Researcher: The target is TCHQD, a glutathione S-transferase from Arabidopsis thaliana. Its sequence is: MQLYHHPYSIDSQRVRLALEEKGIDYTSYHVNPITGKHMDPSFFRMNPNAKLPVFRNGSHIILDTIEIIEYLERIAEVSSGIEDATFNREVVEWMRKIREWESKLFTLAHIPDNRRLYVSKFLRMVVIARMAESPDLASAYHRKLREAYDTEDKLKDPGALRRSKDHLLRLLDEVETKLEGTTYLAGNEFSMADVMLIPVLARLSLLDLEEEYISSRKNLAEYWALVRRRPSYKKVIGRYFNGWRKYATLVKTWMFVRVRSLLRKY

The starting nanobody, numbered sequentially rather than by an antibody scheme, is: QVQLQESGGGLVQPGGSLRLSCAASGFTFSSYAMSWVRQAPGEGREWVSSISGRGGSTYYADSVKGRFTIARDNVKNTLYLLMDSLKSDDTAVYYCARDYRYSGSYDEYFDYWGQGTQVTVSS

This is the structural model for those sequences.
């Protein structure tokens, strides 16, 4: 089993948490979306949406995060005879509800404008270069270019940013209420609903927003402390949030983007 | 328990307007994408329009684009379809549906449906 992902991608973290919690072995391939590597023609043919993660088991390619998790539930069920928790309606309803929050717009709104616009310009130039190189993929690359402009337009719209924040606040209030009665999101046992939520909380921690969004909510704060003790969290998220790994990733990414831009080699 | 109840259907002249409503209960309304689906007599179901949980994204079938407007009120837990410039081809039972797996592909991944409301455009 192969996973193409990035350690700081929310959906990548969701799939990796599911893999680790189920004890499923996989081969990890890092693809940094800020460098435009996910737009390389070979990767793009396998994944025309250029989204992370990409899961592969032999000839079977799965691109949707929830579909990947459901597939992993089936594999674990066949291997162990454990009931498939993904078919639990409450788990699926939480997974879907949590997926609807747009982390990209929220994350980009917390990055300085000049840094954000520099990376956005770089990625658009990469897409334009790939369109010229691979005419058979041109329509898919054009869709990605349009998505990049739409994101820039949303970042200029204060209403879109406010709606993204309001959506997150309501989601966390619902989680807070649910955790009054249960240890985990969909009951007293860890489930794939928790796998969907934990990377959202980790993103808030990465952006230095824990006090505003997590610590202000008693049950959520206790939950956050609990789930960070899990071996899966430490392996998938915790080891990449230490200052040295985070710093090294930022330096490598920035150098790549700057060198490619100066050389005009996209 | 999830419940969806449509209202606002009726008989209207061609070129007229109707506003459909769907009252939702039993779930966190703002967390789900919602859709309108219609079924003409003797026809299969046809997707009409979808709206994201927060209302930021709207989608329309080509047959209704520019004439219909989907909206939602997350305070009142109500989904709306404003239908303008109605044609005889719009005659159908209109269903409110909750999207189970919103993908943007217009697949009908709907787990709960309303009872439907009849819209008749009489020429």
């Amino acid at each position: 089993m192969q996973l193409y992902h990035h350690p700081y991608s929310i959906d990548s973290q969701r799939v990796r948490l599911a893999l680790e919690e189920k004890g499923i072995d996989y081969t990890s391939y890092h693809v940094n979306p800020i460098t435009g590597k996910h737009m390389d023609p070979s990767f793009f043919r396998m994944n025309p949406n250029a989204k992370l993660p990409v899961f592969r088991n032999g000839s079977h390619i799965i691109l949707d995060t929830i579909e990947i998790i459901e597939y992993l539930e089936r594999i674990a069920e066949v291997s162990s005879g454990i009931e498939d928790a993904t078919f639990n309606r409450e788990v699926v309803e939480w997974m879907r509800k949590i997926r609807e929050w747009e982390s990209k717009l929220f994350t980009l709104a917390h990055i300085p404008d000049n840094r954000r616009l520099y990376v956005s310009k770089f990625l658009r130039m990469v897409v334009i270069a790939r369109m010229a190189e691979s005419p058979d993929l041109a329509s898919a690359y054009h869709r990605k270019l349009r998505e990049a402009y739409d994101t820039e337009d949303k970042l200029k719209d204060p209403g879109a940013l406010r709606r993204s924040k309001d959506h997150l606040l309501r989601l966390l209030d619902e989680v807070e209420t649910k955790l009054e009665g249960t240890t985990y999101l969909a009951g007293n046992e860890f489930s794939m609903a928790d796998v969907m939520l934990i990377p959202v909380l980790a993103r808030l921690s990465l952006l230095d927003l824990e006090e505003e969004y997590i610590s202000s909510r008693k049950n959520l704060a206790e939950y956050w402390a609990l789930v960070r003790r899990r071996p899966s969290y430490k392996k998938v998220i915790g080891r990449y949030f230490n200052g040295w790994r985070k710093y090294a990733t930022l330096v490598k990414t920035w150098m790549f983007v700057r060198v490619r831009s100066l050389l005009r080699k996209y | 328990q999830v419940q969806l109840q449509e209202s606002g259907g009726g008989l209207v002249q061609p070129g007229g307007s109707l506003r459909l409503s769907c009252a939702a209960s039993g779930f966190t309304f703002s967390s789900y994408a919602m859709s309108w689906v219609r079924q003409a007599p003797g026809e299969g179901r046809e997707w009409v329009s979808s709206i994201s949980g927060r209302g930021g994204s709207t989608y329309y079938a080509d047959s209704v684009k520019g004439r219909f407007t989907i909206a939602r009120d997350n305070v009142k837990n109500t989904l709306y379809l404003l239908m303008d410039s109605l044609k005889s081809d719009d005659t159908a039972v209109y269903y409110c549906a909750r999207d189970y797996r919103y993908s943007g592909s217009y697949d009908e991944y709907f787990d709960y449906w309303g009872q439907g409301t009849q819209v008749t455009v009489s020429s």

What is the site like?

Modeller: It is mostly helical and highly charged. Target glutamates E67, E70 and E77 and arginines R74, R89 and R96 lie among the more hydrophobic Y71, F87 and V92. Every structure and binding outcome here is computed, not measured.

Researcher: Predict the consequence of R54S+Y102W for target engagement.

Modeller: The starting design has no reliable pose, so neither R54 in CDR2 nor Y102 in CDR3 has assignable contacts. Engagement probably stays just as poor. The variant also fails to settle, and the start remains our reference, the best design so far.

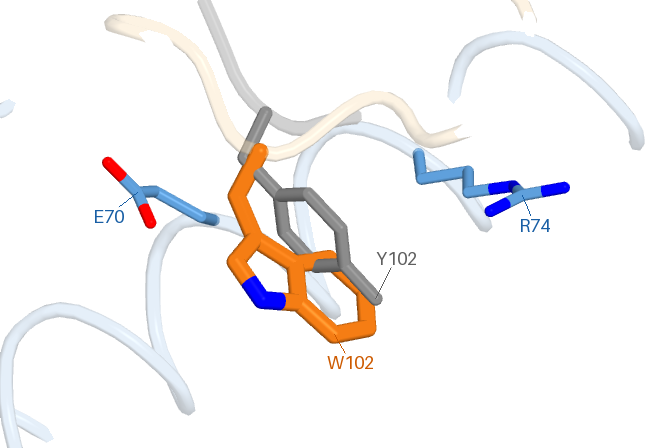
Y102W near target E70 and R74, with the old binder laid onto the new pose, the old side chain gray, the new one orange and target residues blue. Each close-up shows one of several predicted models, with close polar atoms joined by dashes; a bond that most other predictions lack is treated as absent in the text.

Researcher: Could G53S+R54S cost the binder any grip?

Modeller: These CDR2 neighbours have no defined partners, and the predicted grip stays as weak as before. The serines bring no dependable pose, so the reference stands.

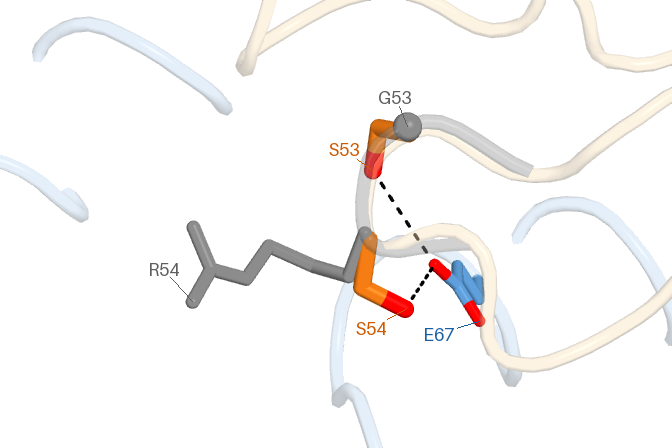
G53S+R54S near target E67, with the old binder overlaid on the new pose.

Researcher: I'm tempted to drop S31R+R54S. Would that mean missing a better binder?

Modeller: S31 in CDR1, like R54, has no established contact. No, predicted binding is equally poor, and the placement remains uncertain.

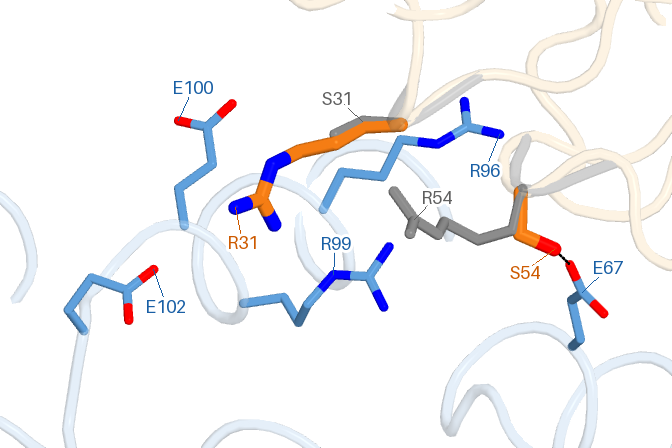
S31R+R54S in overlay, with target E67, R96, R99 and E100.

Researcher: Say what D99Q+R101E does to the interaction.

Modeller: It removes one CDR3 charge and reverses another, neither with a known partner. Nothing notable is predicted to follow. There is still no trustworthy pose, and we keep the start.

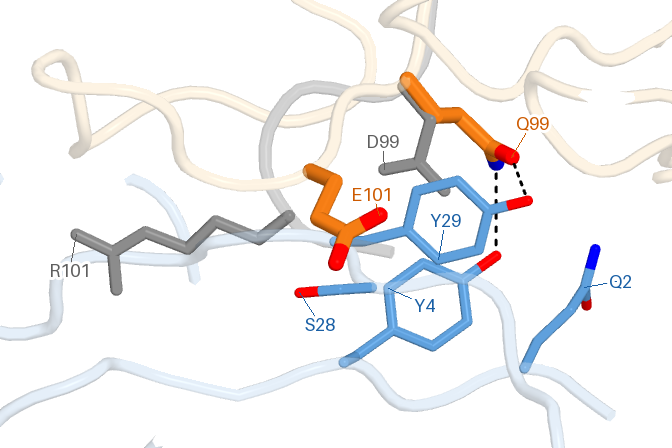
D99Q+R101E in overlay, with target Q2, Y4, S28 and Y29.

Researcher: What do you predict for engagement with R54S+Y100W?

Modeller: Neither R54 nor CDR3's Y100 has a defined contact. Engagement is probably far stronger, and this becomes the reference. S54 hydrogen-bonds to target E67, while W100 lies against target N88, R89 and V92 and makes a backbone hydrogen bond with R96. The larger ring plausibly anchors the loop. R54S fails to help in its earlier pairings, which points toward the tryptophan, though both may be needed.

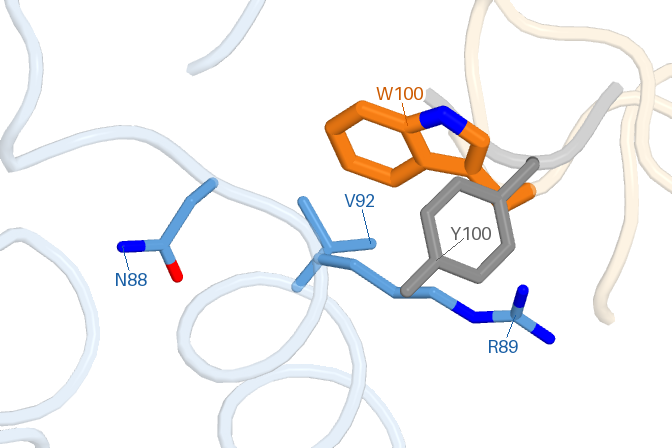
Y100W in overlay, with target N88, R89 and V92.

Researcher: Could Y32R cost the binder some of its grip?

Modeller: Y32 in CDR1 rests against target R96. Yes, the predicted grip loosens greatly, and the pose becomes unreliable. A likely reason is that a ring suited to lying against arginine gives way to a repelling positive charge. Y32 stays.

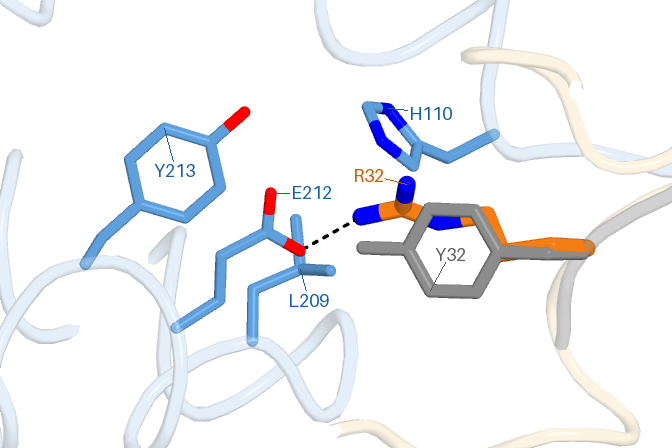
Y32R in overlay, with target H110, L209, E212 and Y213.

Researcher: Would dropping W100Y+S105E mean missing a better binder?

Modeller: W100 covers target N88, R89 and V92, while S105 in CDR3 has no lasting contact. No, drop it; predicted binding declines sharply, with no settled pose. The smaller ring may fill that patch less well, or the new acid may be unwelcome among the target's glutamates.

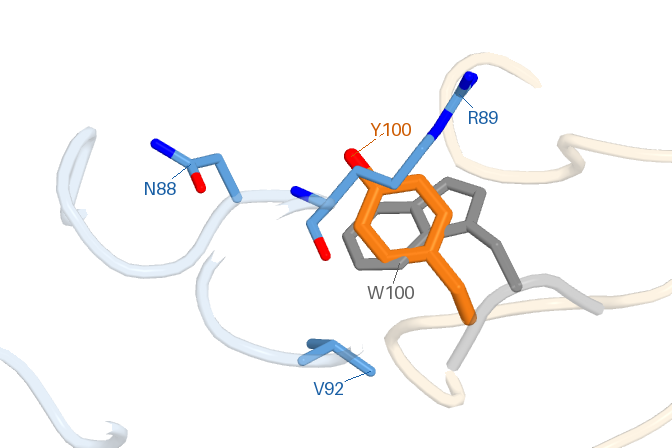
W100Y with target N88, R89 and V92.

Researcher: Say what S57Y+W100Y does to the interaction.

Modeller: S57 in CDR2 hydrogen-bonds to target E67, and W100 sits on the same patch as before. The modelled interaction loosens severely and loses its defined pose. Both rounds that restore Y100 go badly, suggesting that tryptophan matters, although neither isolates it. The reference is unchanged.

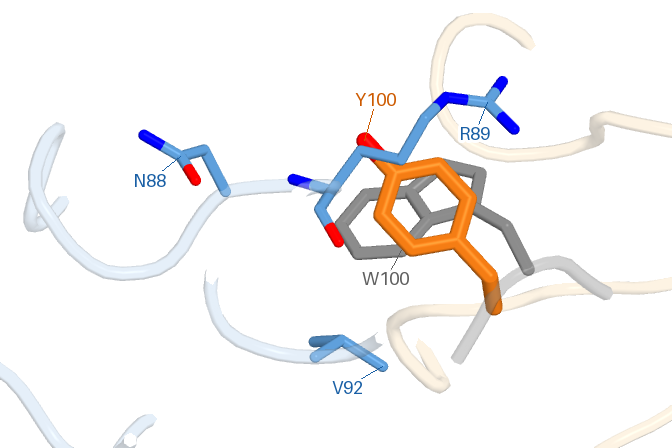
The W100Y substitution beside target N88, R89 and V92.

Researcher: Predict how S105Y+Y106W+Y109E affects engagement.

Modeller: None of these CDR3 residues touches the target consistently. Engagement is probably much stronger, and all three enter the reference. Y105 nestles against target E70, Y71 and R74, with a backbone hydrogen bond to R74. W106 meets target E70, R74 and F87 and hydrogen-bonds to E77. The rings seem to add a second anchor, since long charged side chains offer flanks to pack against. E109 sits near target E83, a potentially unfavorable like charge, but the individual contributions cannot be separated.

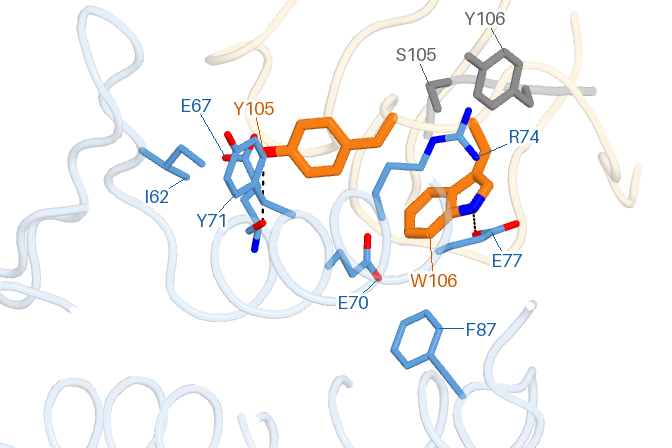
S105Y+Y106W in overlay, with target E70, Y71, R74, E77 and F87.

Researcher: Could S35N+G53S+D107H+E108P cost some grip?

Modeller: These positions span all three CDRs, and none has a steady partner. No, the predicted grip tightens, making this the reference. S53 bonds to target E67 through backbone and side chain, and H107 hydrogen-bonds to target E77. N35 and P108 make no regular contact.

Elsewhere, binder S54 gains a backbone bond to target E67 as S57 loses its bond there. Binder R101 now leans on target E70, and Y102 trades target E67 and R99 for V92. Better hydrogen bonding around the E67 carboxylate may contribute, though G53S does not help in the second round, before the CDR3 anchors are present.

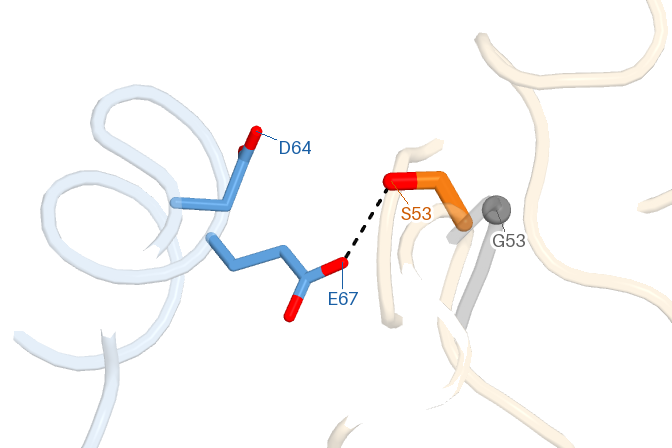
G53S with target D64 and E67.

Researcher: I'm tempted to leave out R101K+E109D+D111E. Would I miss a better binder?

Modeller: In CDR3, R101 leans on target E70, E109 grazes target R89, and D111 forms a salt bridge with that arginine. No, predicted binding falls steeply, leaving no credible pose. Every charge is preserved, so reach and shape probably matter at one or more of these positions. We keep the reference.

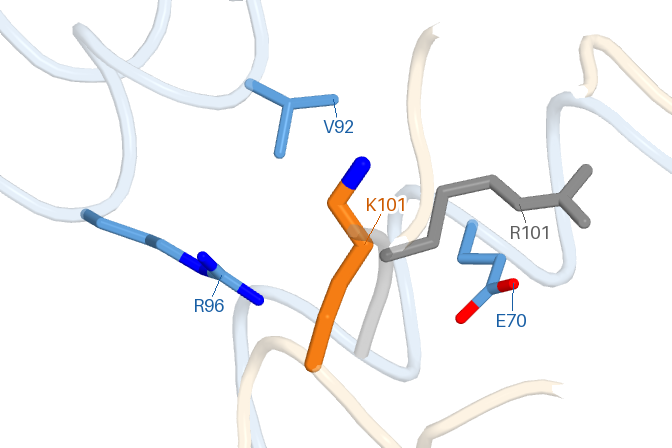
R101K with target E70, V92 and R96.

Researcher: What does W100N+S103H+H107A do to the interaction?

Modeller: W100 occupies the patch around target V92, S103 in CDR3 bonds to target E70 through backbone and side chain, and H107 bonds to target E77. The interaction is predicted to loosen drastically, so none is kept. No reliable pose remains. Losing the large ring fits the earlier results at position 100, but the other substitutions may share the blame.

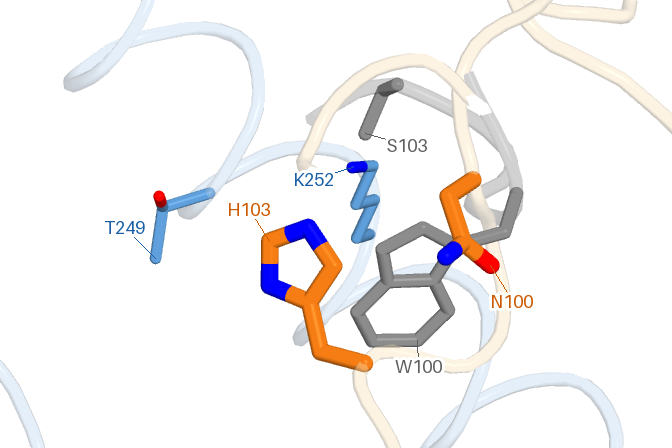
W100N+S103H in overlay, with target T249 and K252.

Researcher: Predict the consequence of S57T+G104N+Y112S for engagement.

Modeller: In CDR3, G104 just brushes target E70 and Y112 has no consistent partner; nor does S57 now. Engagement is probably stronger, and this becomes the reference. T57 lightly touches target H60, while N104 and S112 make no steady contact. Binder S103 gains packing against target E70, and Y105 packs against target Y71 and gains a hydrogen bond to H60. Binder H107 loses its bond to target E77. The benefit may be indirect, through a small resettling of CDR3.

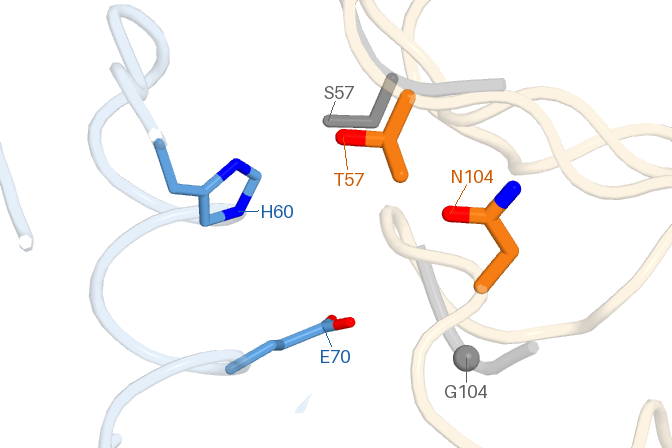
S57T+G104N with target H60 and E70.

Researcher: Could H107Y cost the binder some grip?

Modeller: H107 now has no persistent contact. No, the predicted grip stays about as before. Tyrosine finds no partner either, which probably explains the indifference, and the reference retains histidine.

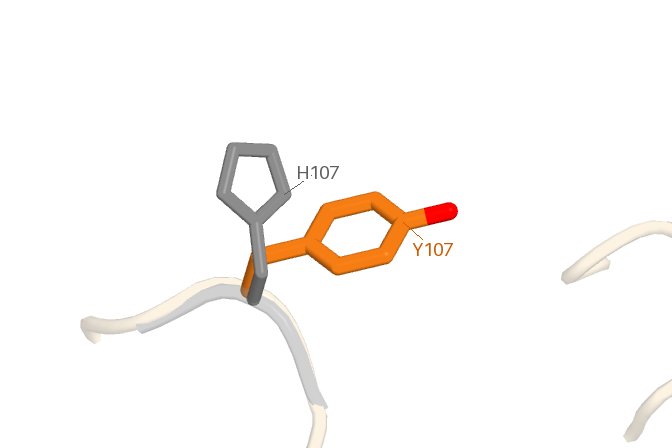
H107Y, with no target residue close enough to draw.

Researcher: If I drop S54Y+R101L+W106R, do I miss a better binder?

Modeller: S54 hydrogen-bonds to target E67, and R101 skims target E70, V92 and R96. W106 lies across target E70, E73, R74 and F87 and bonds to E77. No, drop it; predicted binding is far worse.

Y54 rests on target D64 and keeps the backbone bond to E67, but loses the side-chain bond. L101 packs against target E70. R106 forms salt bridges with target E77 and E83, packs against E83 and F87, and bonds to the backbone of D84 and F87. Binder Y105 gains packing but loses its bond to target H60, and Y32 loses its bond to target R96. The new salt bridges may not repay the lost ring packing and hydrogen bonds, though no single substitution can be blamed.

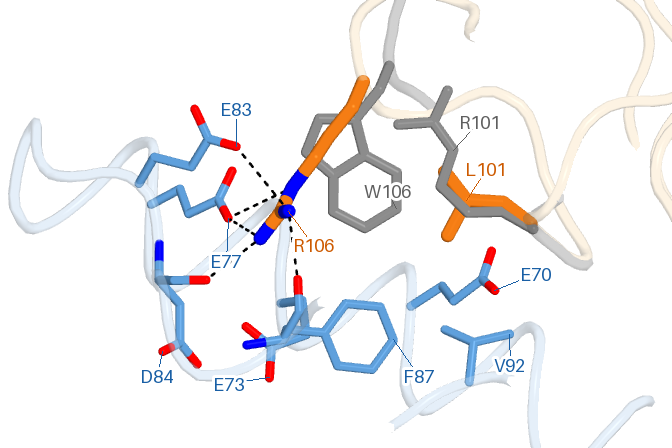
R101L+W106R with target E70, E77, E83, D84, F87 and V92.

Researcher: Say what S50A+N104S+H107K does to the interaction.

Modeller: S50 in CDR2, N104 and H107 all lack steady contacts. Nothing notable is expected; the interaction holds, and the reference stays. The replacements find no partners either. Binder S52 and Y105 gain packing on target E67 and E70 respectively, perhaps offsetting the hydrogen bonds that Y32 and Y105 lose to target R96 and H60.

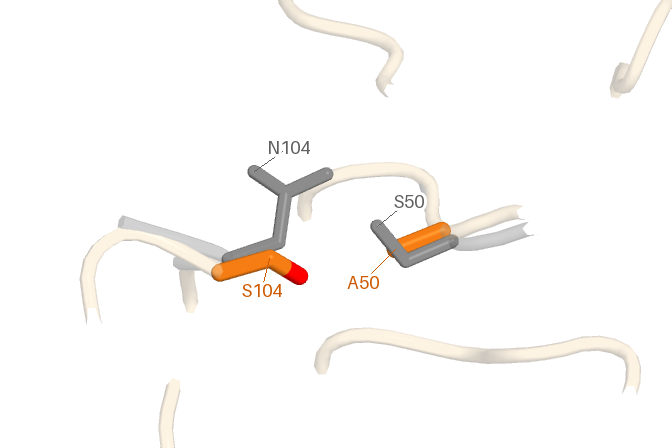
S50A+N104S, with no target residue close enough to draw.

Researcher: Which design is best overall?

Modeller: The reference established by S57T+G104N+Y112S, which has a confidently modelled interface and is predicted to bind far better than the start. Its sequence is: QVQLQESGGGLVQPGGSLRLSCAASGFTFSSYAMNWVRQAPGEGREWVSSISSSGGTTYYADSVKGRFTIARDNVKNTLYLLMDSLKSDDTAVYYCARDWRYSNYWHPEFDSWGQGTQVTVSS

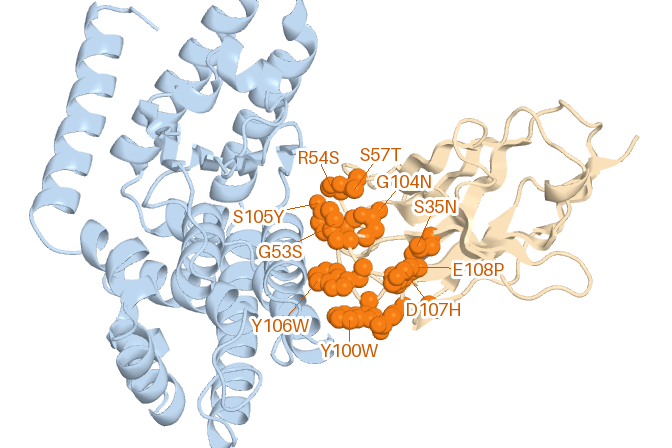
The whole final complex, with the target pale blue, the binder pale orange and side chains that differ from the start as orange spheres.

Researcher: What does this target want from a binder?

Modeller: The predictions favor large aromatics in CDR3: W100 on target N88, R89 and V92; Y105 on target H60, Y71 and R74; and W106 across target E70, E73, R74 and F87, bonding to E77. Binder Y102 adds packing on target I66, V92 and R96, while S31 and Y32 in CDR1 also hold that arginine.

They favor small hydrogen-bond donors at the acids, with binder S52, S53 and S54 around target E67 and S103 at target E70. Target R89 suits an acidic partner, here binder E109.

They disfavor arginine at binder position 32 and, on the evidence of combined substitutions, a smaller residue at 100, bulk at 54 or 103, and trading the ring at 106 for a charge. Even charge-preserving swaps across 101, 109 and 111 look risky, whereas 50, 104 and 107 appear tolerant in the final design.